Minibinder design against a Fur family regulator from Lactobacillaceae

This site on a Fur family transcriptional regulator poses a problem of mixed chemistry. Nonpolar side chains lie among lysines, an aspartate and accessible backbone groups, so a binder has to cover greasy surface without stranding polar atoms away from water. Every structure and binding effect described here is a computational prediction, not a measurement.

Target sequence: MDKSPIAIAVKILKANGYKITRQRQSLLELLAQSGDRYLELTELDRLMRLQFPKMSHNTIYRNVKEFAALGIVEENQNENDGKTEVKLDCNEQHAHHHHFICNQCGKVQELKMCPLSFFSDQLPGAEITGHHFELYGICAECAKKVHA

Starting binder, 65 residues: NFPDVSNMSEDELETELAALLGRHRRKGGPPYRASFRRGLSVLRDPEATDEELREMIRHMQAMLQ

Predicted starting complex, target first:
């Protein structure tokens, strides 16, 4: 399969019952053009409406939420101004996201350390192209409830 | 019932994995969020073998039974 970010996104959308409309294709293309950088949702809206002047803000926002729900798009709220930013979640080649997931409440906490150097020392000469690393357990808040 | 993945082509395996991603996302909750992320990473991996795809699919199918 073509493993480009757009090709993966299209396969996910089709397999989950979504039509690949011109608007959805253009939305994916705009996000792919931003590469690894977040794009403000209002800028994405402006660019989309240049191509599709009758497309409502609500339609654009709904498509972004649908894409985020399927893991195609990552949403972030900028801490400096509170604005919503988005990017295509397919640009990270070597899965460097590490998460702790609470089995009780579903809290997801990003882990900042990547242990690849530890494992690469065990695989001399190997080229590591990706990994999956998630911890599961009970978050601090849920643990307080259990010990109360 | 889920399709038997033993004889699927690479494209069929990728299509089945993509469909399971949606089903796991809709189920929600910690175990399905974890399997969703792992499944997505396998689907994105250009070095994933057909057997790795089959194993991930069988795991995700079993979770839904």
């Amino acid at each position: 399969m073509d493993k480009s970010p757009i090709a993966i996104a299209v396969k996910i959308l089709k397999a989950n019952g979504y039509k690949i409309t011109r608007q959805r294709q253009s939305l994916l293309e705009l996000l792919a053009q931003s590469g690894d950088r977040y794009l403000e949702l209002t800028e994405l809206d402006r660019l989309m409406r240049l191509q599709f002047p009758k497309m409502s803000h609500n339609t654009i926002y709904r498509n972004v939420k649908e894409f985020a729900a399927l893991g195609i798009v990552e949403e972030n709220q900028n801490e400096n101004d509170g604005k919503t930013e988005v990017k295509l979640d397919c640009n990270e080649q070597h899965a460097h996201h590490h998460h702790f997931i609470c089995n009780q409440c579903g809290k997801v906490q990003e882990l900042k350390m990547c242990p690849l150097s530890f494992f690469s020392d065990q695989l001399p000469g190997a080229e590591i192209t990706g990994h999956h690393f998630e911890l599961y357990g009970i978050c601090a808040e849920c643990a307080k409830k259990v010990h109360a | 019932n889920f399709p038997d993945v033993s004889n699927m082509s690479e494209d069929e395996l990728e299509t089945e994995l993509a469909a399971l991603l949606g089903r796991h996302r809709r189920k929600g909750g910690p175990p399905y969020r974890a399997s969703f992320r792992r499944g997505l990473s396998v689907l994105r991996d250009p070095e994933a073998t057909d057997e790795e795809l089959r194993e991930m699919i069988r795991h995700m199918q079993a979770m839904l039974q």

In the starting model, binder helix 1 formed salt bridges from Asp11 to target Lys11 and from Glu14 to target Lys3, while its Ala18 and Leu21 rested on target Ile12. From binder helix 2, Phe36 lay against target Leu70 and Gly71, and Arg44 reached target Asp89. A script chose the swaps, making each variant from the incumbent, the best design up to that point. Swaps always refer to binder residues.

Variant 1. Glu10Val presumably left the binder on par with the incumbent in binding the target. In helix 1, both the glutamate and the valine only grazed target Met1. Trading a charge for a small nonpolar group apparently mattered little at this edge of the interface, and the swap was not kept.

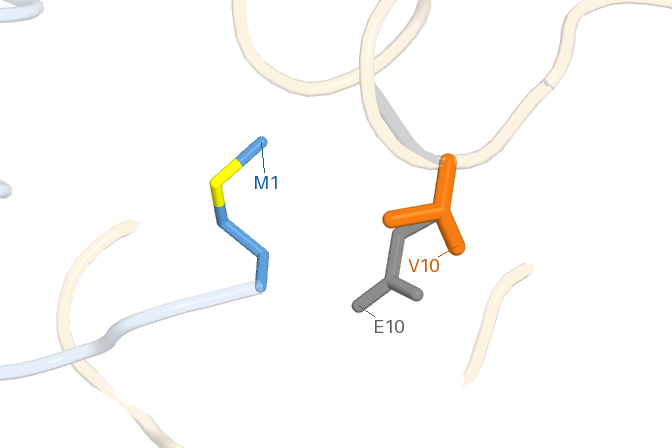
Glu10Val beside target Met1, with the old binder laid onto the new pose, the old side chain in gray, the new one in orange and target residues in blue. In every panel, a dashed line is a polar contact in that particular model; the text goes by what most predictions agree on, which may be fewer bonds.

Variant 2. With Ser41Ala + Arg44Ala + Pro46Lys in place, the binder was predicted to far outperform the incumbent, and it took over that role. In helix 2, Arg44 had packed against target Ile8, Asp89 and Cys90, with a salt bridge and a hydrogen bond to Asp89; alanine merely brushed target Lys3 and Ile8. Position 41 had no lasting contact in either form, and loop residue 46 stayed against target Lys3. Elsewhere, binder Arg26 gained a hydrogen bond to target Asn16 and binder Arg25 settled against target Leu70 and Gly71, although some other contacts lapsed. Removing the long arginine may have let the helices seat better, but no single swap could be credited.

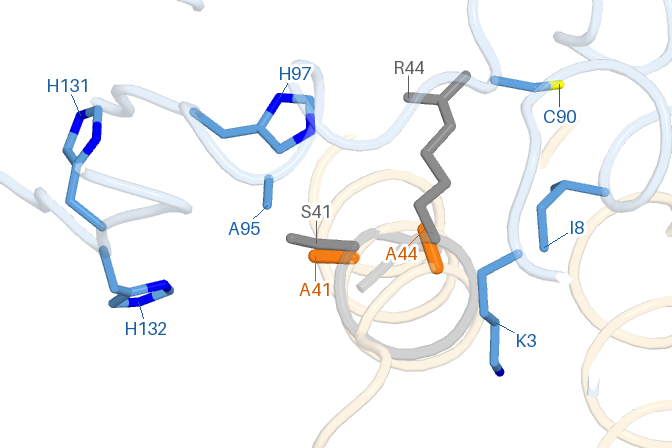
Arg44Ala and Ser41Ala, with target residues including Lys3, Ile8 and Cys90.

Variant 3. Glu14Leu + Phe36Asn + Lys46Arg was computed to destabilize the complex severely and was discarded. No reliable pose emerged. The swaps removed the carboxylate that had paired with target Lys3, replaced the ring on target Leu70 and Gly71 with a small amide, and changed the basic residue beside target Lys3. Either of the first two was a plausible cause.

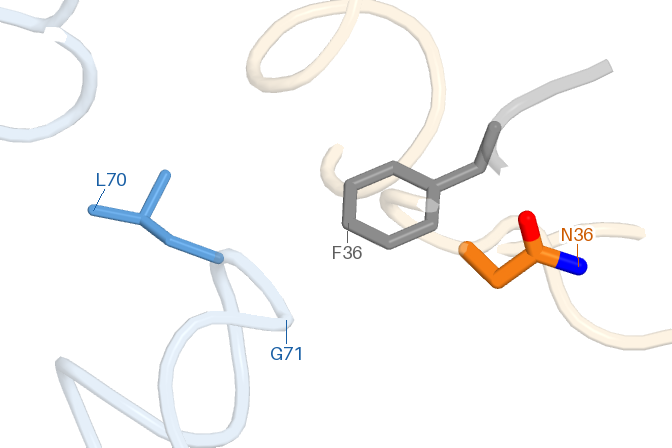
Phe36Asn near target Leu70 and Gly71, with the variant laid onto the earlier design's pose.

Variant 4. When Leu40Phe was assessed, the modelled binder fell far short of the incumbent. This helix 2 leucine had lightly touched target Ile8, Ile12, Asp89 and His94. Phenylalanine packed against target Ile8, Ile12, Asp89 and Cys90, while binder Leu43 lost its packing on target Ile8. More contact at one position did not mean a better fit, perhaps because the rigid ring displaced its neighbors.

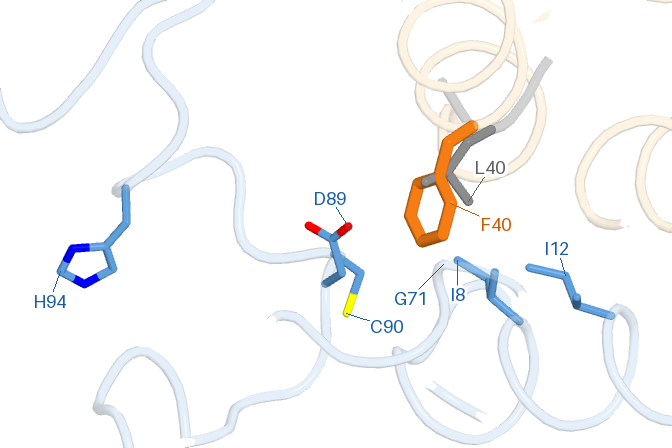
Leu40Phe among target Ile8, Ile12, Asp89 and Cys90.

Variant 5. The predicted effect of Ala19Pro + Arg26Met + Ala41Leu was a large drop in target engagement, and the model found no convincing placement. Binder Ala19 had skimmed target Ala15 and Asn16, and Ala41 had lacked a consistent partner. Proline has no backbone NH and could have distorted helix 1, while methionine could not replace the hydrogen bond from Arg26 to target Asn16. The effects could not be separated.

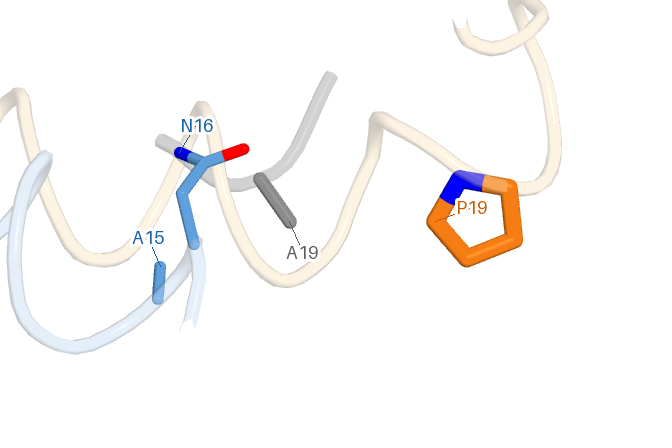
Ala19Pro near target Ala15 and Asn16, with the variant laid onto the earlier design's pose.

Variant 6. With Leu40Ile, predicted binding worsened sharply. Isoleucine packed on target Cys90, in place of leucine's glancing contacts around target Ile8 and Asp89. The contacts did not explain so large a loss. Isoleucine is the same size as leucine but branches nearer the backbone, so this result and the phenylalanine one together suggested a position sensitive to shape.

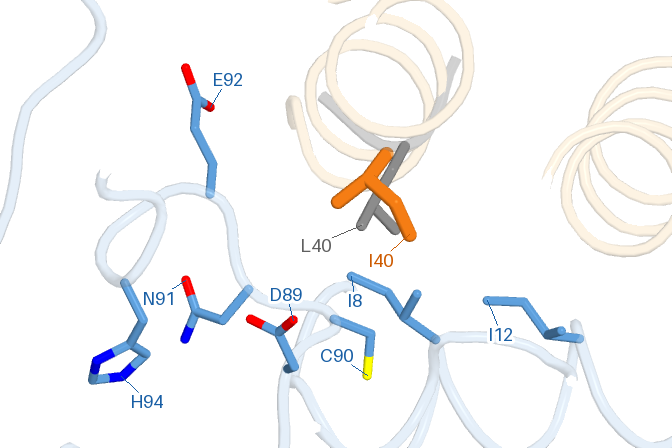
Leu40Ile with target residues including Ile8, Asp89 and Cys90.

Variant 7. Glu10Arg + Leu21Tyr presumably made the binder inferior to the incumbent. Arg10 brought a positive charge close to target Lys3. In helix 1, Tyr21 kept leucine's contact with target Ile12, reached target Leu70 and hydrogen-bonded to its backbone. Binder Arg25 also gained a hydrogen bond to the backbone of target Ala69, but binder Phe36 came away from target Leu70 and Gly71. Charge repulsion, competition between the two rings, or both may have outweighed the additions.

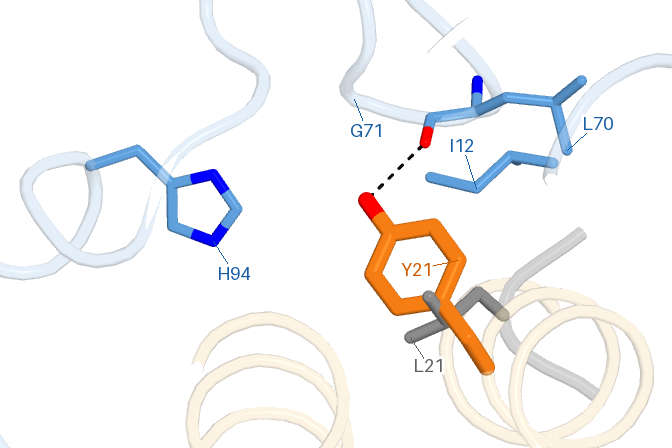
Leu21Tyr beside target Ile12, Leu70 and Gly71.

Variant 8. Carrying Ala18Gln + Ala34Glu, the binder was expected to underperform the incumbent by a wide margin, and its pose was uncertain. Binder Ala18 had sat against target Lys11 and Ile12, with a backbone hydrogen bond to target Asn16, whereas Ala34 had made no persistent contact. Glutamine probably needed more room than that close approach allowed, though it was never tried alone.

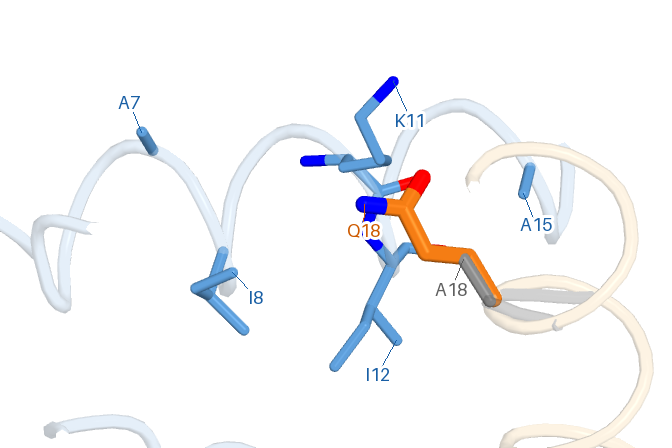
Ala18Gln near target Lys11 and Ile12, with the variant laid onto the earlier design's pose.

Variant 9. Glu14Asp destabilized the modelled complex. Aspartate still packed on target Met1 but lost the salt bridge to target Lys3. Since the charge was unchanged, the likely cause was reach: a side chain shorter by one methylene no longer carried its carboxylate from helix 1 to the lysine.

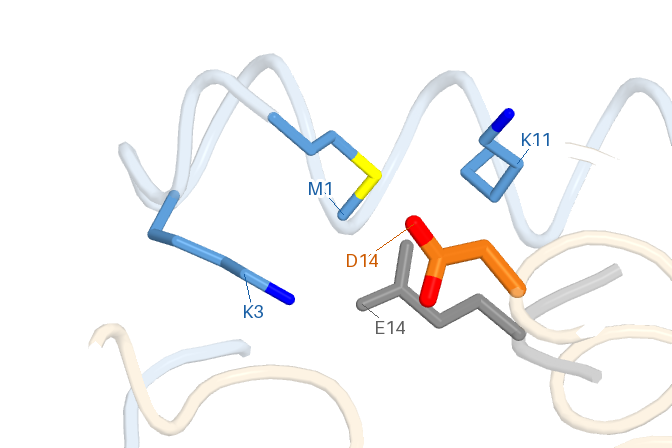
Glu14Asp with target Met1, Lys3 and Lys11.

Variant 10. On assessment, Asp45Glu + Lys46Tyr was predicted to perform far worse than the incumbent. Both positions lie in the binder loop after helix 2, where Asp45 had grazed target Lys3 and Lys46 had packed against it. A longer acid and a bulky ring may have fitted that corner poorly, but without a trustworthy pose the cause remained open.

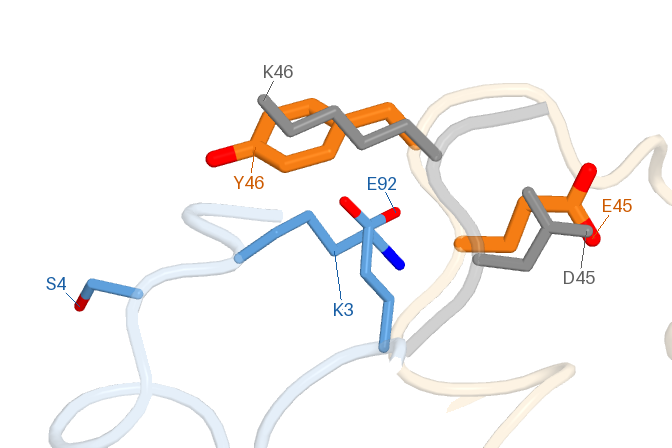
Lys46Tyr and Asp45Glu, with target Lys3, Ser4 and Glu92.

Variant 11. Phe36Tyr improved predicted target engagement and gave the new incumbent. The helix 2 ring still packed on target Leu70 and Gly71, and the added hydroxyl allowed hydrogen bonding to the backbone of both. The gain was attributable to this swap alone, most likely because it satisfied polar backbone atoms while preserving the nonpolar contact.

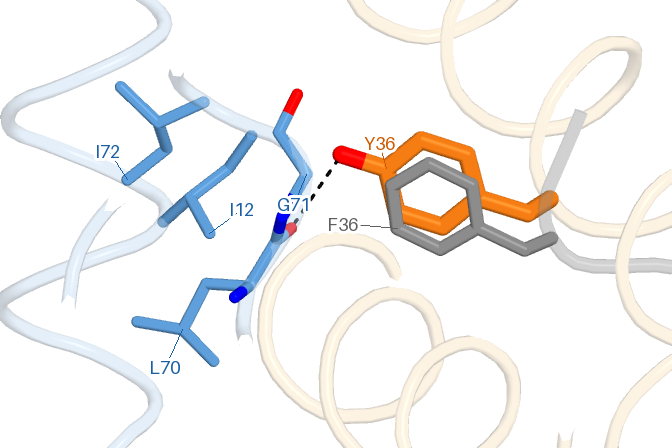
Phe36Tyr against target Leu70 and Gly71, with Ile12 and Ile72 also drawn.

Variant 12. For Leu40His + Ala41Arg + Ala44Phe, the computed verdict on binding was much worse, with no dependable pose. In the incumbent, binder Leu40 had packed on target Cys90, Ala41 had brushed target Glu92 and His94, and Ala44 had packed on target Ile8. Two rings and a long charged side chain may have overcrowded this face of helix 2, which was consistent with the earlier sensitivity of position 40.

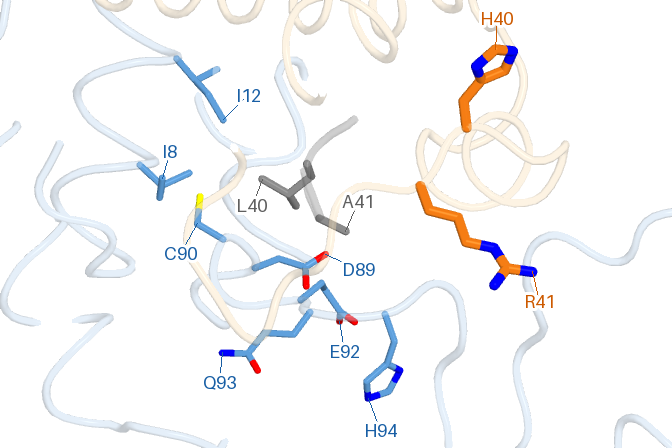
Leu40His and Ala41Arg near target Cys90, Glu92 and His94, with the variant laid onto the earlier design's pose.

Variant 13. Glu14Gln + Arg37Glu + Asp45Leu presumably made the binder far inferior to the incumbent. Neutral Gln14 stayed on target Met1 but lost the salt bridge to target Lys3. Reversing the charge at position 37 in helix 2 broke another, to target Asp89; the glutamate instead hydrogen-bonded to target His94 and packed on His94 and His99. Leu45 made a backbone hydrogen bond to target Lys3. These new contacts seemingly did not repay the lost charge pairs.

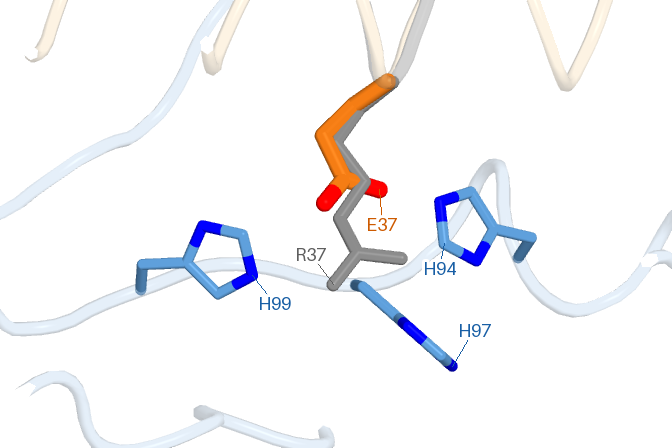
Arg37Glu near target His94, His97 and His99, with the old binder laid onto the new pose.

Variant 14. With Arg25Phe + Met56Arg, the binder was predicted to outperform the incumbent, and both swaps were carried forward. In helix 1, Arg25 had hydrogen-bonded to the backbone of target Ala68 and packed on target Leu70 and Gly71. Phenylalanine gave up that bond and covered target Ala69, Leu70 and Gly71, while binder Tyr36 ceased packing on Leu70. A ring plausibly suited this uncharged patch better than a guanidinium group. Position 56 in helix 3 had no stable target contact before or after, although an indirect contribution could not be excluded.

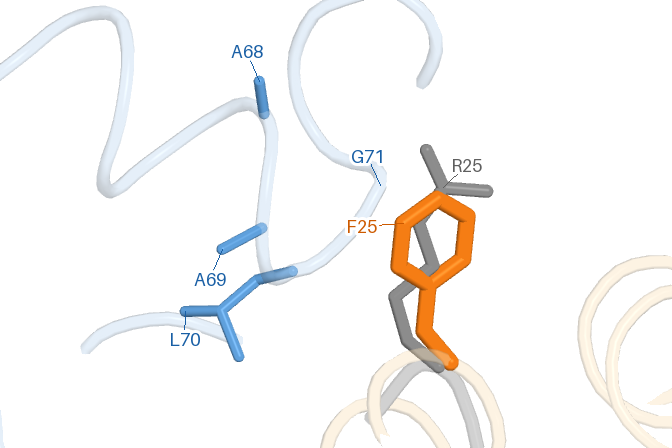
Arg25Phe over target Ala68, Ala69, Leu70 and Gly71, with the old binder laid onto the new pose.

Variant 15. Ala44Leu was computed to destabilize the complex and was dropped. Both side chains packed on target Ile8, so the extra bulk won no new partner. The contacts gave no direct explanation, but a preference for a small residue would fit the results with arginine and phenylalanine here too.

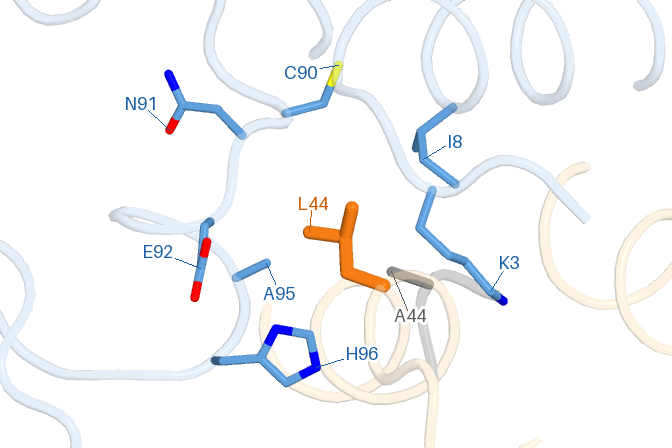
Ala44Leu with target residues including Lys3, Ile8 and Cys90.

Variant 16. When Arg33Lys + Leu43Gln was assessed, the predicted binder trailed the incumbent badly and could not be placed reliably. In helix 2, Arg33 had held no regular target contact, but Leu43 had packed on target Met1 and made a backbone hydrogen bond to target Lys3. Putting a polar amide into that nonpolar contact was the likelier cause, though it was not isolated.

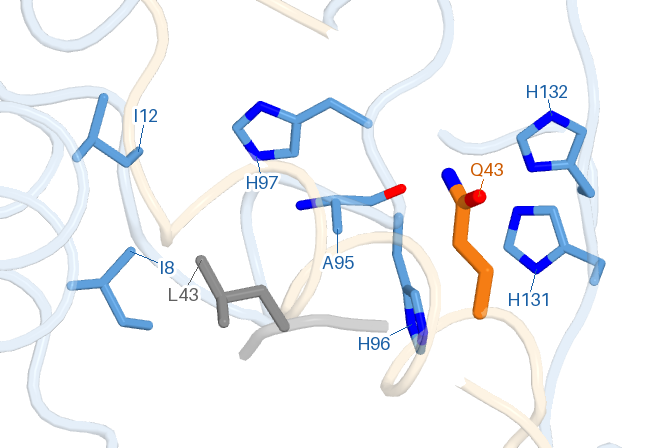
Leu43Gln with target residues including Ile8 and Ile12, with the variant laid onto the earlier design's pose.

The best design was variant 14, which carried Arg25Phe + Phe36Tyr + Ser41Ala + Arg44Ala + Pro46Lys + Met56Arg. Its predicted binding was far better than that of the starting binder, and its interface was modelled with confidence.

Final sequence: NFPDVSNMSEDELETELAALLGRHFRKGGPPYRASYRRGLAVLADKEATDEELRERIRHMQAMLQ

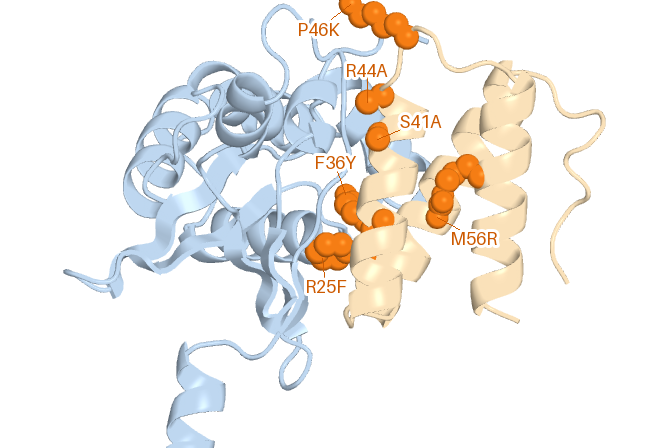
The whole final complex, with the target in pale blue, the binder in pale orange and side chains that differ from the start as orange spheres.

On helix 1, the predictions favored an acid at position 14 long enough to reach target Lys3. Binder Asp11 and Thr15 engaged target Lys11, though neither was varied. The retained small Ala18 and aliphatic Leu21 covered target Ile12, and Arg26 hydrogen-bonded to target Asn16. The target's Ala69 to Gly71 stretch favored aromatic residues: tyrosine at binder position 36 to bond with its backbone, and probably phenylalanine at 25. Along the rest of helix 2, the preferred design had leucine at 40 against target Cys90, leucine at 43 against target Met1 and alanine at 44 against target Ile8, followed by Lys46 packing on target Lys3.

The predictions argued most directly against shortening Glu14, reshaping Leu40 or enlarging Ala44. More tentatively, since these swaps came in combinations, they disfavored bulk at binder positions 18 and 21, proline within helix 1, a positive charge at 10, an acid at 37 and a polar side chain at 43.